# Fitting a nanobody to a Chloroflexota HIT domain

Let's begin with a histidine. It sits between a tryptophan and a leucine, in a loop of our target, a HIT domain-containing protein from unclassified Chloroflexota. Our binder is a nanobody. Nothing here has been measured: every structure and every effect on binding comes from a model.

The target: MGLSSLRGDRAVRCRLVGSDCQICAKHRGEGPLGGELVTRIDGFWIYHAPAGKDGLASLGHLLIESDRHAPYLDNLNKTEAAALGRLRTRLAGALRAELAVEQVFAAVIGRGIAHFHEHVFARHAGTPDDVPWHLSDEAAPRADRAAVTELARRLGQRLTTT

The starting nanobody: QVQLVESGGGLVQPGGSLRLSCVASGFTDDNWVMNWFRQAPGKEREFVAGVNRILDLTYYADSVKGRFTVSRDDAKNTVYLQMNSLKPEDTGVYYCKRSVFLGSDSLWGQGTQVTVSS

A model of the two together, with the target as the first chain:
């Protein structure tokens, strides 16, 4: 709390904006939400989604989370909106470069937590044709922690070197 | 505590009908997916049909299209599988699986037996 004379500023912002918010807590390294950090870039945090109770994750399911506690899509400012547009395209390209991907989808839903986040998820090559598009993530290869960590590292390198 | 309970299985002649129910209790989310799977003896579980609550979509494996219908009653936290024109190939244990849409957690029910035999 070196800035606790600003601490009222920081603590008040946290209490007023994000004190109950699980995504704000996640960004502070607190609370129950998980995921593997890919990078922080242009006002957003990029994660690979966390494993389920079986210890495995759907490979190539990414989350773009706003750094600022903006609850919904229409609360993003112009700078954030422009950056988001570029980031989702870059992430889709990065996923296609790192995985055998038929298609990448993006969705903003946000019914559970009012802190902006966008899902970017892969439909892997070889997914049976009768799997509906919205189940592409459920049909993805189930990946252990080592595989998720390595994908996150490689994606982070692509996003920071280009 | 969260639970999924299937019911409605039984013995039926070819061409008959059954209606399965999957009752969910203890869940607080509304962004769920509920899928029906079946497992015949000696085989892997296979997808049958399902519903995505948020997208309001129902969907079916090719082998059951036109014969099976998924519906739901949100007031009862229940998803149904209406199975018509049953064939011996539909025999198996039917499971419901509830997942969070684009989430990391899911839960299986314990299953209900469907036997189609003359």
């Amino acid at each position: 709390m070196g800035l606790s004379s600003l601490r009222g500023d920081r603590a008040v912002r946290c209490r007023l904006v994000g004190s109950d918010c699980q995504i704000c807590a996640k960004h502070r390294g607190e609370g129950p939400l998980g995921g593997e950090l890919v990078t922080r870039i242009d006002g957003f945090w990029i994660y690979h989604a966390p494993a389920g109770k079986d210890g495995l994750a759907s490979l190539g399911h990414l989350l773009i989370e706003s750094d600022r506690h903006a609850p919904y899509l229409d609360n993003l400012n112009k700078t954030e909106a422009a950056a988001l547009g570029r980031l989702r395209t870059r992430l889709a390209g990065a996923l296609r470069a790192e995985l055998a991907v038929e298609q990448v989808f993006a969705a903003v839903i946000g019914r559970g937590i009012a802190h902006f986040h966008e899902h970017v998820f892969a439909r892997h090559a070889g997914t049976p044709d009768d799997v509906p598009w919205h189940l592409s993530d459920e049909a993805a290869p189930r990946a252990d922690r080592a595989a998720v960590t390595e994908l996150a590292r490689r994606l982070g390198q692509r996003l920071t070197t280009t | 505590q969260v639970q999924l309970v299937e019911s409605g299985g039984g013995l039926v002649q070819p061409g008959g009908s059954l209606r399965l129910s999957c009752v969910a209790s203890g869940f607080t989310d509304d962004n769920w997916v509920m899928n029906w799977f079946r497992q015949a003896p000696g085989k892997e579980r296979e997808f049958v049909a399902g519903v995505n609550r948020i997208l309001d979509l129902t969907y079916y494996a090719d082998s059951v299209k036109g014969r099976f219908t998924v519906s739901r009653d949100d007031a009862k936290n229940t998803v149904y599988l209406q199975m018509n024109s049953l064939k011996p190939e539909d025999t198996g244990v039917y499971y419901c699986k509830r997942s969070v849409f684009l989430g990391s957690d899911s839960l299986w029910g314990q299953g209900t037996q469907v036997t189609v035999s003359s």

Numbering runs sequentially along each chain, with no antibody scheme. Our histidine is the target's H134, and the binder's CDR2 and CDR3 loops both reach it. A script picks the replacements, and each trial is compared with the best design so far, the incumbent.

## Trial 1: positions 54 and 57

We start in CDR2, with I to P at position 54 and L to S at position 57. I54 rests against the target's R111, while L57 only grazes H134. Seemingly, this variant's predicted affinity is lower than the incumbent's.

P54 hardly reaches R111, and S57 makes no lasting contact. Elsewhere, the binder gains contacts through F47 and S104, but its D30 loses a salt bridge to R111 and its L55 leaves the target's W133. We cannot divide the blame between the replacements.

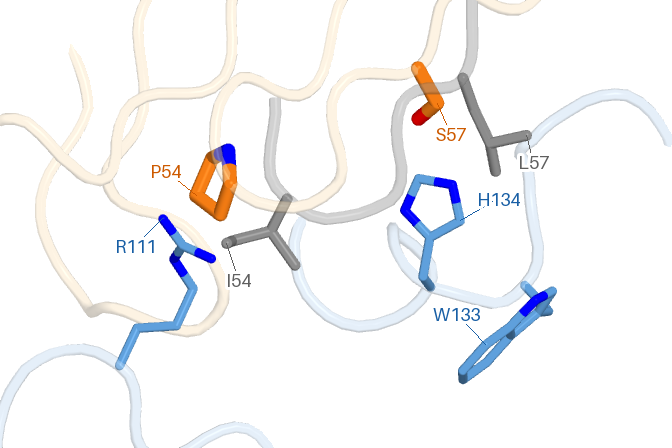
I to P at position 54 and L to S at position 57, with old side chains gray, new ones orange, and target R111, W133 and H134 blue. Throughout, dashed lines are the polar contacts of just the one model drawn; the discussion ignores those that don't recur across predictions.

## Trial 2: position 55

Next is L to W at position 55, where the CDR2 leucine lies against the target's W133 and H134. According to the prediction, this makes the binder worse at holding the target.

Tryptophan keeps both partners, but the pose shifts and the binder's I54 loses R111. Perhaps the larger ring fits only by displacing the loop.

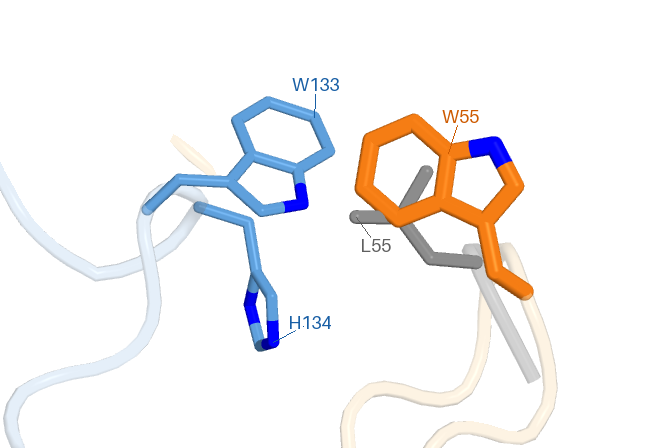
L to W at position 55, with target W133 and H134.

## Trial 3: position 57

Now take L to F at position 57, where leucine brushes the target's H134. If this is introduced, binding is predicted to weaken.

Phenylalanine also just brushes H134. Its ring buys no extra packing, though the contacts don't explain the loss.

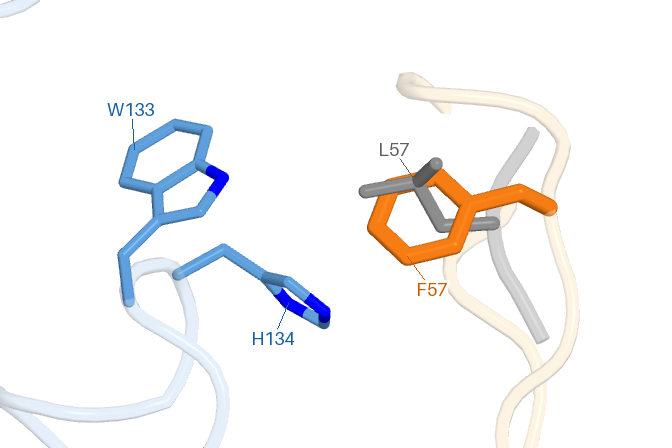
L to F at position 57, with target W133 and H134.

## Trial 4: position 59

Consider Y to F at position 59. This CDR2 tyrosine lies across the target's P132, H134 and L135. Where this replacement is made, modelled affinity slips.

The ring keeps the same partners. The missing hydroxyl seems to matter, but no hydrogen bond to the target tells us why.

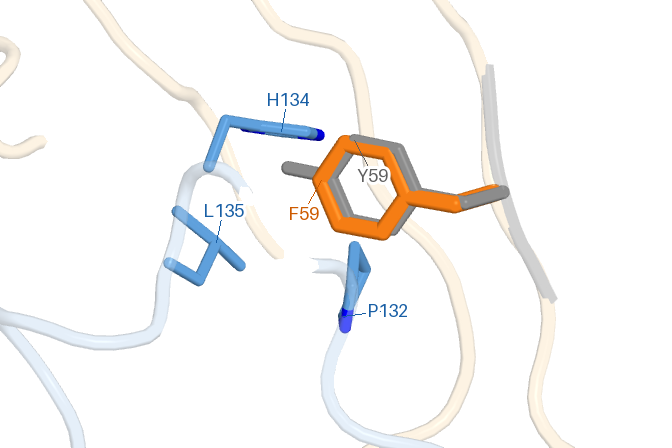
Y to F at position 59, the old binder overlaid on the new pose, with target P132, H134 and L135.

## Trial 5: positions 54 and 59

Here we pair I to T at position 54 with Y to R at position 59. The old residues meet the target's R111 and its P132, H134 and L135, respectively. The variant's computed affinity appears far lower than the incumbent's.

T54 meets the target's I109 instead, R59 keeps only P132, and the binder's S104 picks up A51. Losing the ring's broad footprint plausibly hurts, but either replacement could contribute.

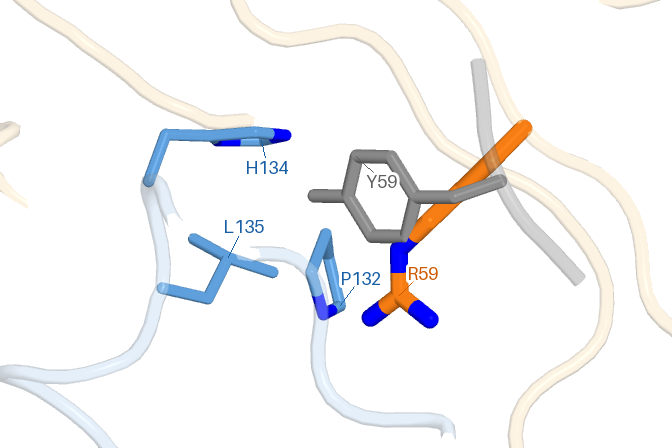
Y to R at position 59, with target P132, H134 and L135.

## Trial 6: position 101

Over in CDR3, we try F to W at position 101. The phenylalanine sits against the target's I109 and H134. According to the prediction, the binder becomes better at holding the target, and this variant is our new incumbent.

Tryptophan keeps those contacts, adds W133 and forms a hydrogen bond to the H134 backbone. The binder's N31 also reaches R111. An indole offers a wider face and an NH donor, and this spot probably uses both.

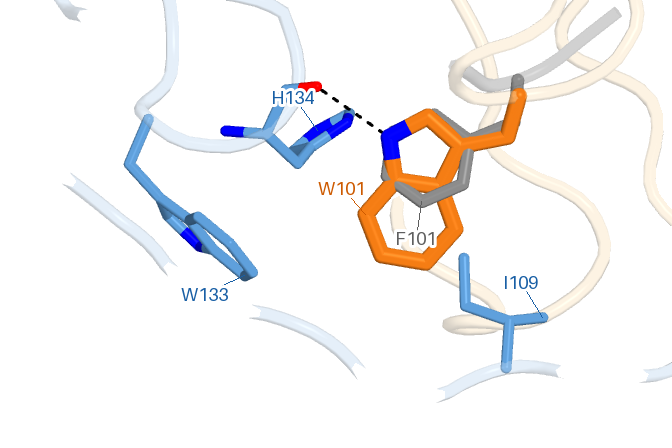
F to W at position 101, with target I109, W133 and H134.

## Trial 7: position 101

Now try W to L at position 101, replacing the ring that engages the target's I109, W133 and H134. If leucine goes in, binding is expected to weaken greatly.

Only I109 remains in touch, although the binder's L102 gains H61. Being hydrophobic is apparently not enough: leucine lacks both the reach and the donor.

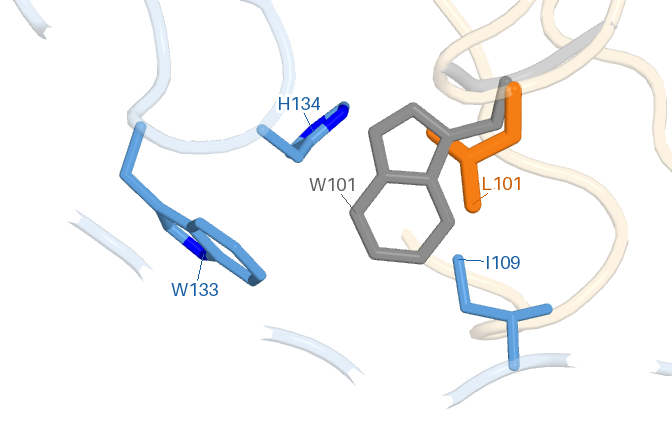
W to L at position 101, with target I109, W133 and H134.

## Trial 8: position 57

Next comes L to I at position 57, at the fringe of the target's H134. With this replacement, predicted affinity is roughly preserved, and the incumbent stays.

Isoleucine grazes H134 too. So light a contact probably cares little where the side chain branches.

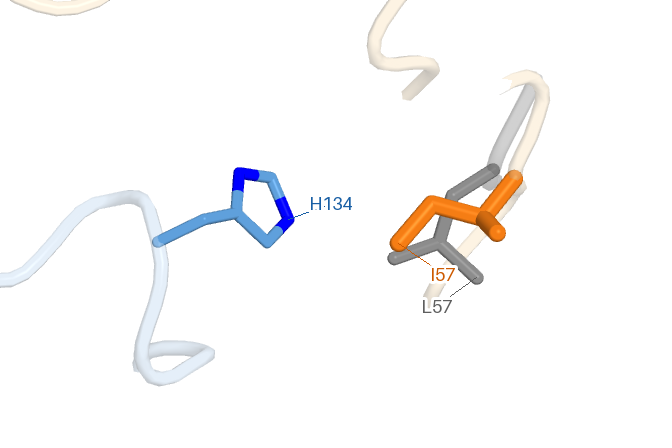
L to I at position 57, with target H134.

## Trial 9: position 59

What about Y to N at position 59, where the ring covers the target's P132, H134 and L135? Seemingly, the modelled affinity is lower than the incumbent's.

Asparagine keeps P132 and forms a hydrogen bond to H134, but gives up packing against H134 and L135. That bond apparently cannot stand in for the whole tyrosine.

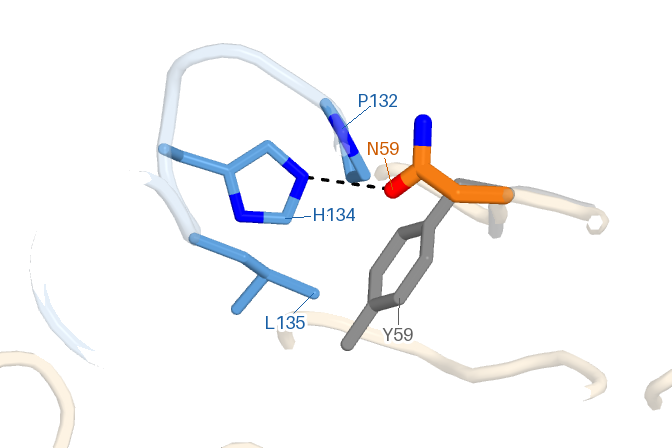
Y to N at position 59, with target P132, H134 and L135.

## Trial 10: position 102

We turn to L to R at position 102. This CDR3 leucine nestles against the target's H119, F121 and D137. According to the prediction, the binder becomes far worse at holding the target.

The model cannot place this variant reliably, so we have no contacts to read. Despite the nearby aspartate, a long, charged side chain may fit poorly among those rings.

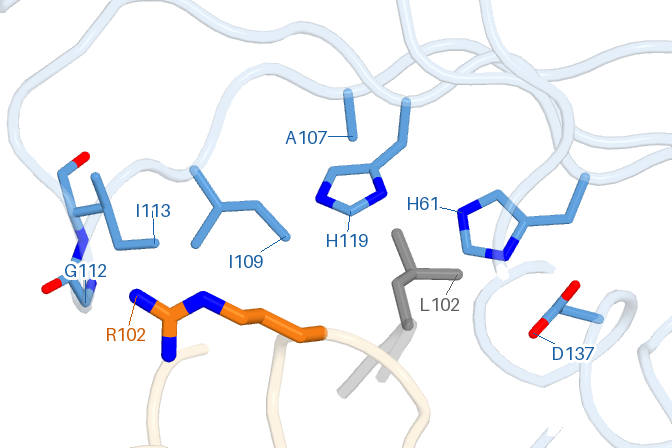
L to R at position 102, overlaid on the earlier pose, with target residues including H61, I109, H119 and D137.

## Trial 11: position 105

Take D to N at position 105. This CDR3 aspartate leans on the target's K53 and hydrogen-bonds to its backbone. If the amide is introduced, predicted binding stays about the same, so we keep the incumbent.

Asparagine preserves both interactions, suggesting that the negative charge is dispensable.

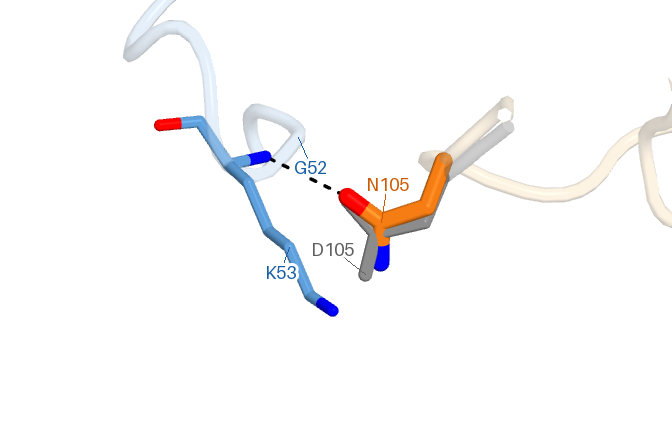
D to N at position 105, with target G52 and K53.

## Trial 12: positions 57 and 107

This trial combines L to T at position 57 with L to Y at position 107, in CDR3. L57 skims the target's H134, and L107 has no consistent partner. Where both are made, computed affinity climbs, and the pair joins the incumbent.

T57 still skims H134, and Y107 just reaches the target's K53. Such faint contacts don't explain the gain, and neither replacement can claim it alone.

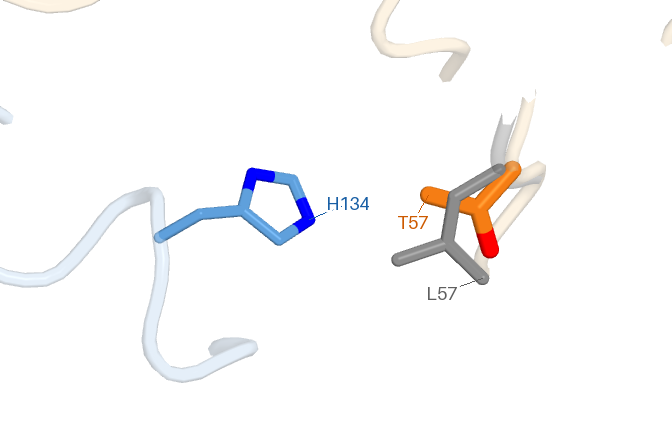
L to T at position 57, with target H134.

## Trial 13: position 55

Now we try L to F at position 55, against the target's W133 and H134. The predicted affinity appears lower than the incumbent's.

Phenylalanine keeps both partners and the binder's T57 gains a hydrogen bond to H134, but its N31 and I54 both lose R111. As with tryptophan, a ring here seems to cost packing elsewhere.

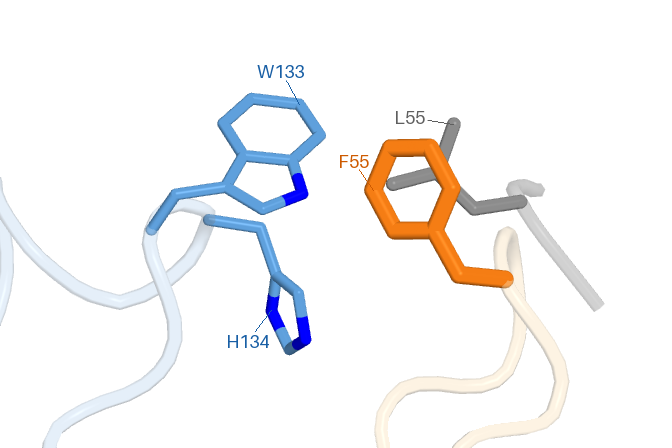
L to F at position 55, with target W133 and H134.

## Trial 14: position 28

In CDR1, consider T to K at position 28, where threonine makes no lasting target contact. According to the prediction, the binder is no better or worse at holding the target, and the incumbent stands.

Lysine finds no partner either, presumably because the position lies outside the interface.

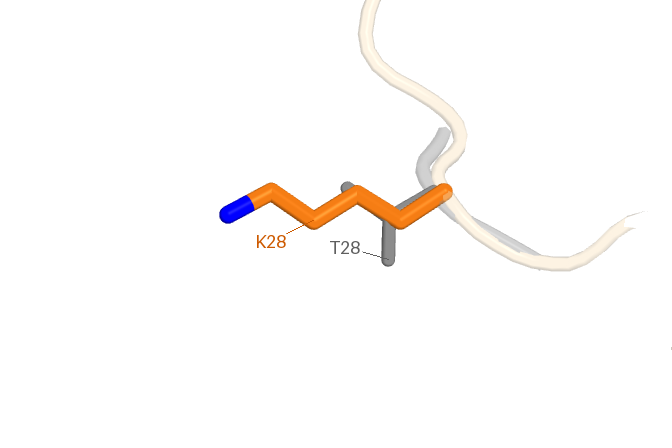
T to K at position 28, with no target residue close enough to draw.

## Trial 15: positions 52 and 102

Here we have N to V at position 52 with L to R at position 102. N52, in CDR2, touches and hydrogen-bonds to the target's H134, while L102 meets H61, H119, F121 and D137. If both are introduced, binding is predicted to weaken sharply.

Again no trustworthy pose emerges. Arginine did that by itself in trial 10, so we learn little about valine.

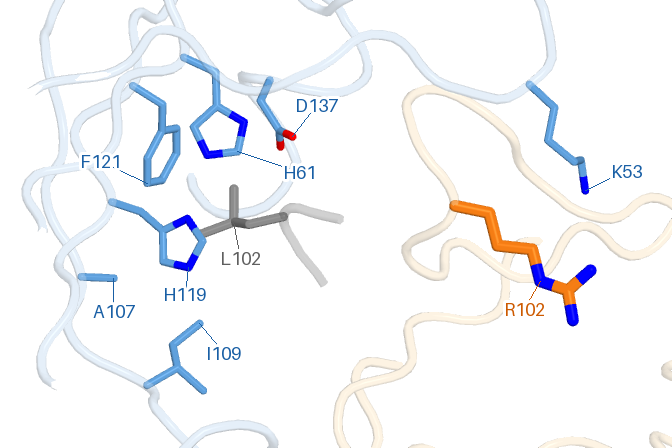
L to R at position 102, overlaid on the earlier pose, with target residues including H61, H119, F121 and D137.

## Trial 16: position 30

Next is D to E at position 30, where the CDR1 aspartate forms a salt bridge with the target's R111. With this replacement, modelled affinity is about preserved, and the incumbent is unchanged.

Glutamate keeps the bridge, though the binder's N31 loses R111. Either acid seems able to reach that flexible arginine.

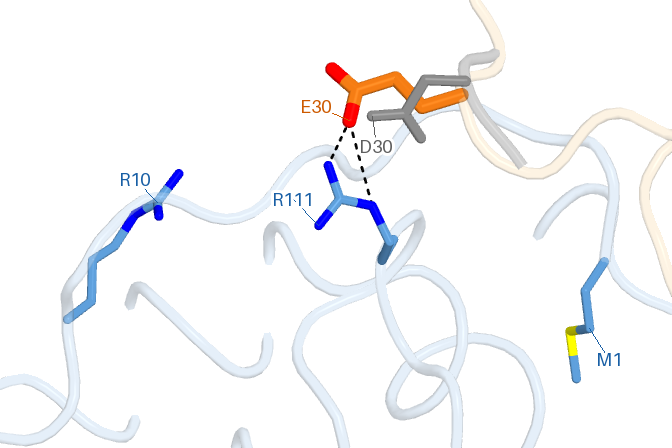
D to E at position 30, with target M1, R10 and R111.

## Trial 17: position 35

Consider N to T at position 35, where the CDR1 asparagine hydrogen-bonds to the target's E138. Seemingly, this variant's computed affinity is higher, and it becomes the incumbent.

Threonine gives up that bond and merely grazes the target's L135. The contacts don't account for the improvement, which warns us against treating every hydrogen bond as essential.

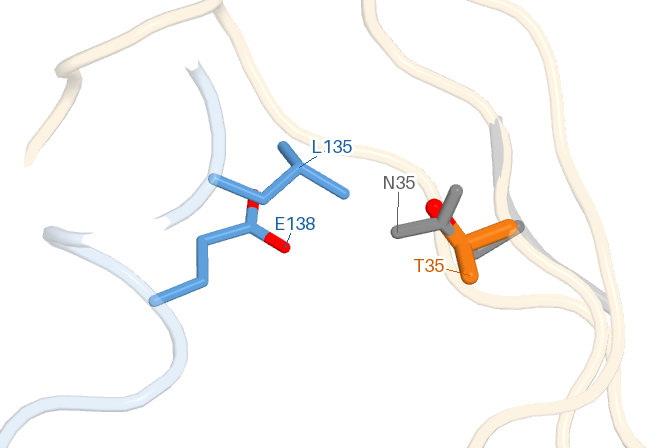
N to T at position 35, with target L135 and E138.

## Trial 18: position 56

We come to D to N at position 56, a CDR2 residue with no regular target partner. According to the prediction, the binder holds the target about as well as before, so we keep aspartate.

Asparagine also stays clear of the target, which probably explains the indifference.

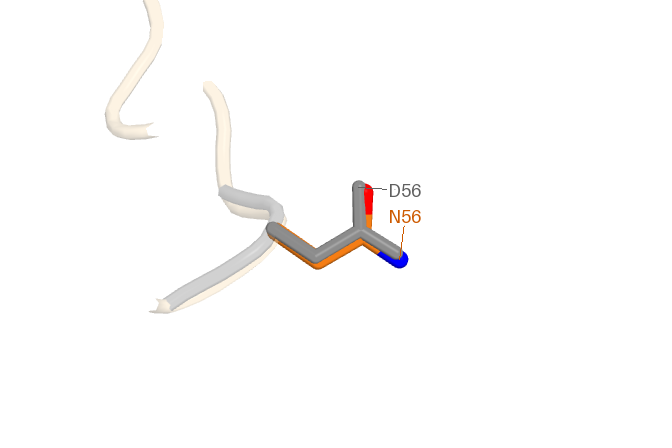
D to N at position 56, with no target residue close enough to draw.

## What this target wants

The best design is the one from trial 17, carrying T35, T57, W101 and Y107. It is predicted to bind far better than the start, with a confidently modelled interface.

Its sequence: QVQLVESGGGLVQPGGSLRLSCVASGFTDDNWVMTWFRQAPGKEREFVAGVNRILDTTYYADSVKGRFTVSRDDAKNTVYLQMNSLKPEDTGVYYCKRSVWLGSDSYWGQGTQVTVSS

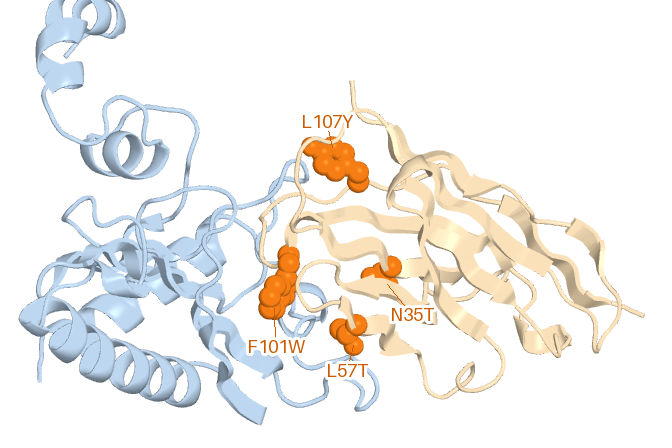
The final complex, target pale blue and binder pale orange, with side chains that differ from the start as orange spheres.

So we return to our histidine. The predictions favor surrounding the target's H134 with the binder's N52, L55, T57, Y59 and W101. Position 101 does best with tryptophan, which combines a broad ring with a backbone hydrogen bond. Position 59 prefers the complete tyrosine, and position 55 prefers leucine to either aromatic tried. Nearby, L102 suits the target's H119 and F121.

Around that core, the models support either acid at position 30 for the target's R111, and D or N at position 105 for its K53. The binder's I54 also rests on R111, and its K97 pairs with E138, though neither is tested alone. Threonine is favored at position 35, and T57 with Y107 as a pair, for reasons the contacts leave open.

What the predictions steer us away from is a ring at position 55, phenylalanine at 57, trimming the tyrosine at 59, leucine at 101 and arginine at 102.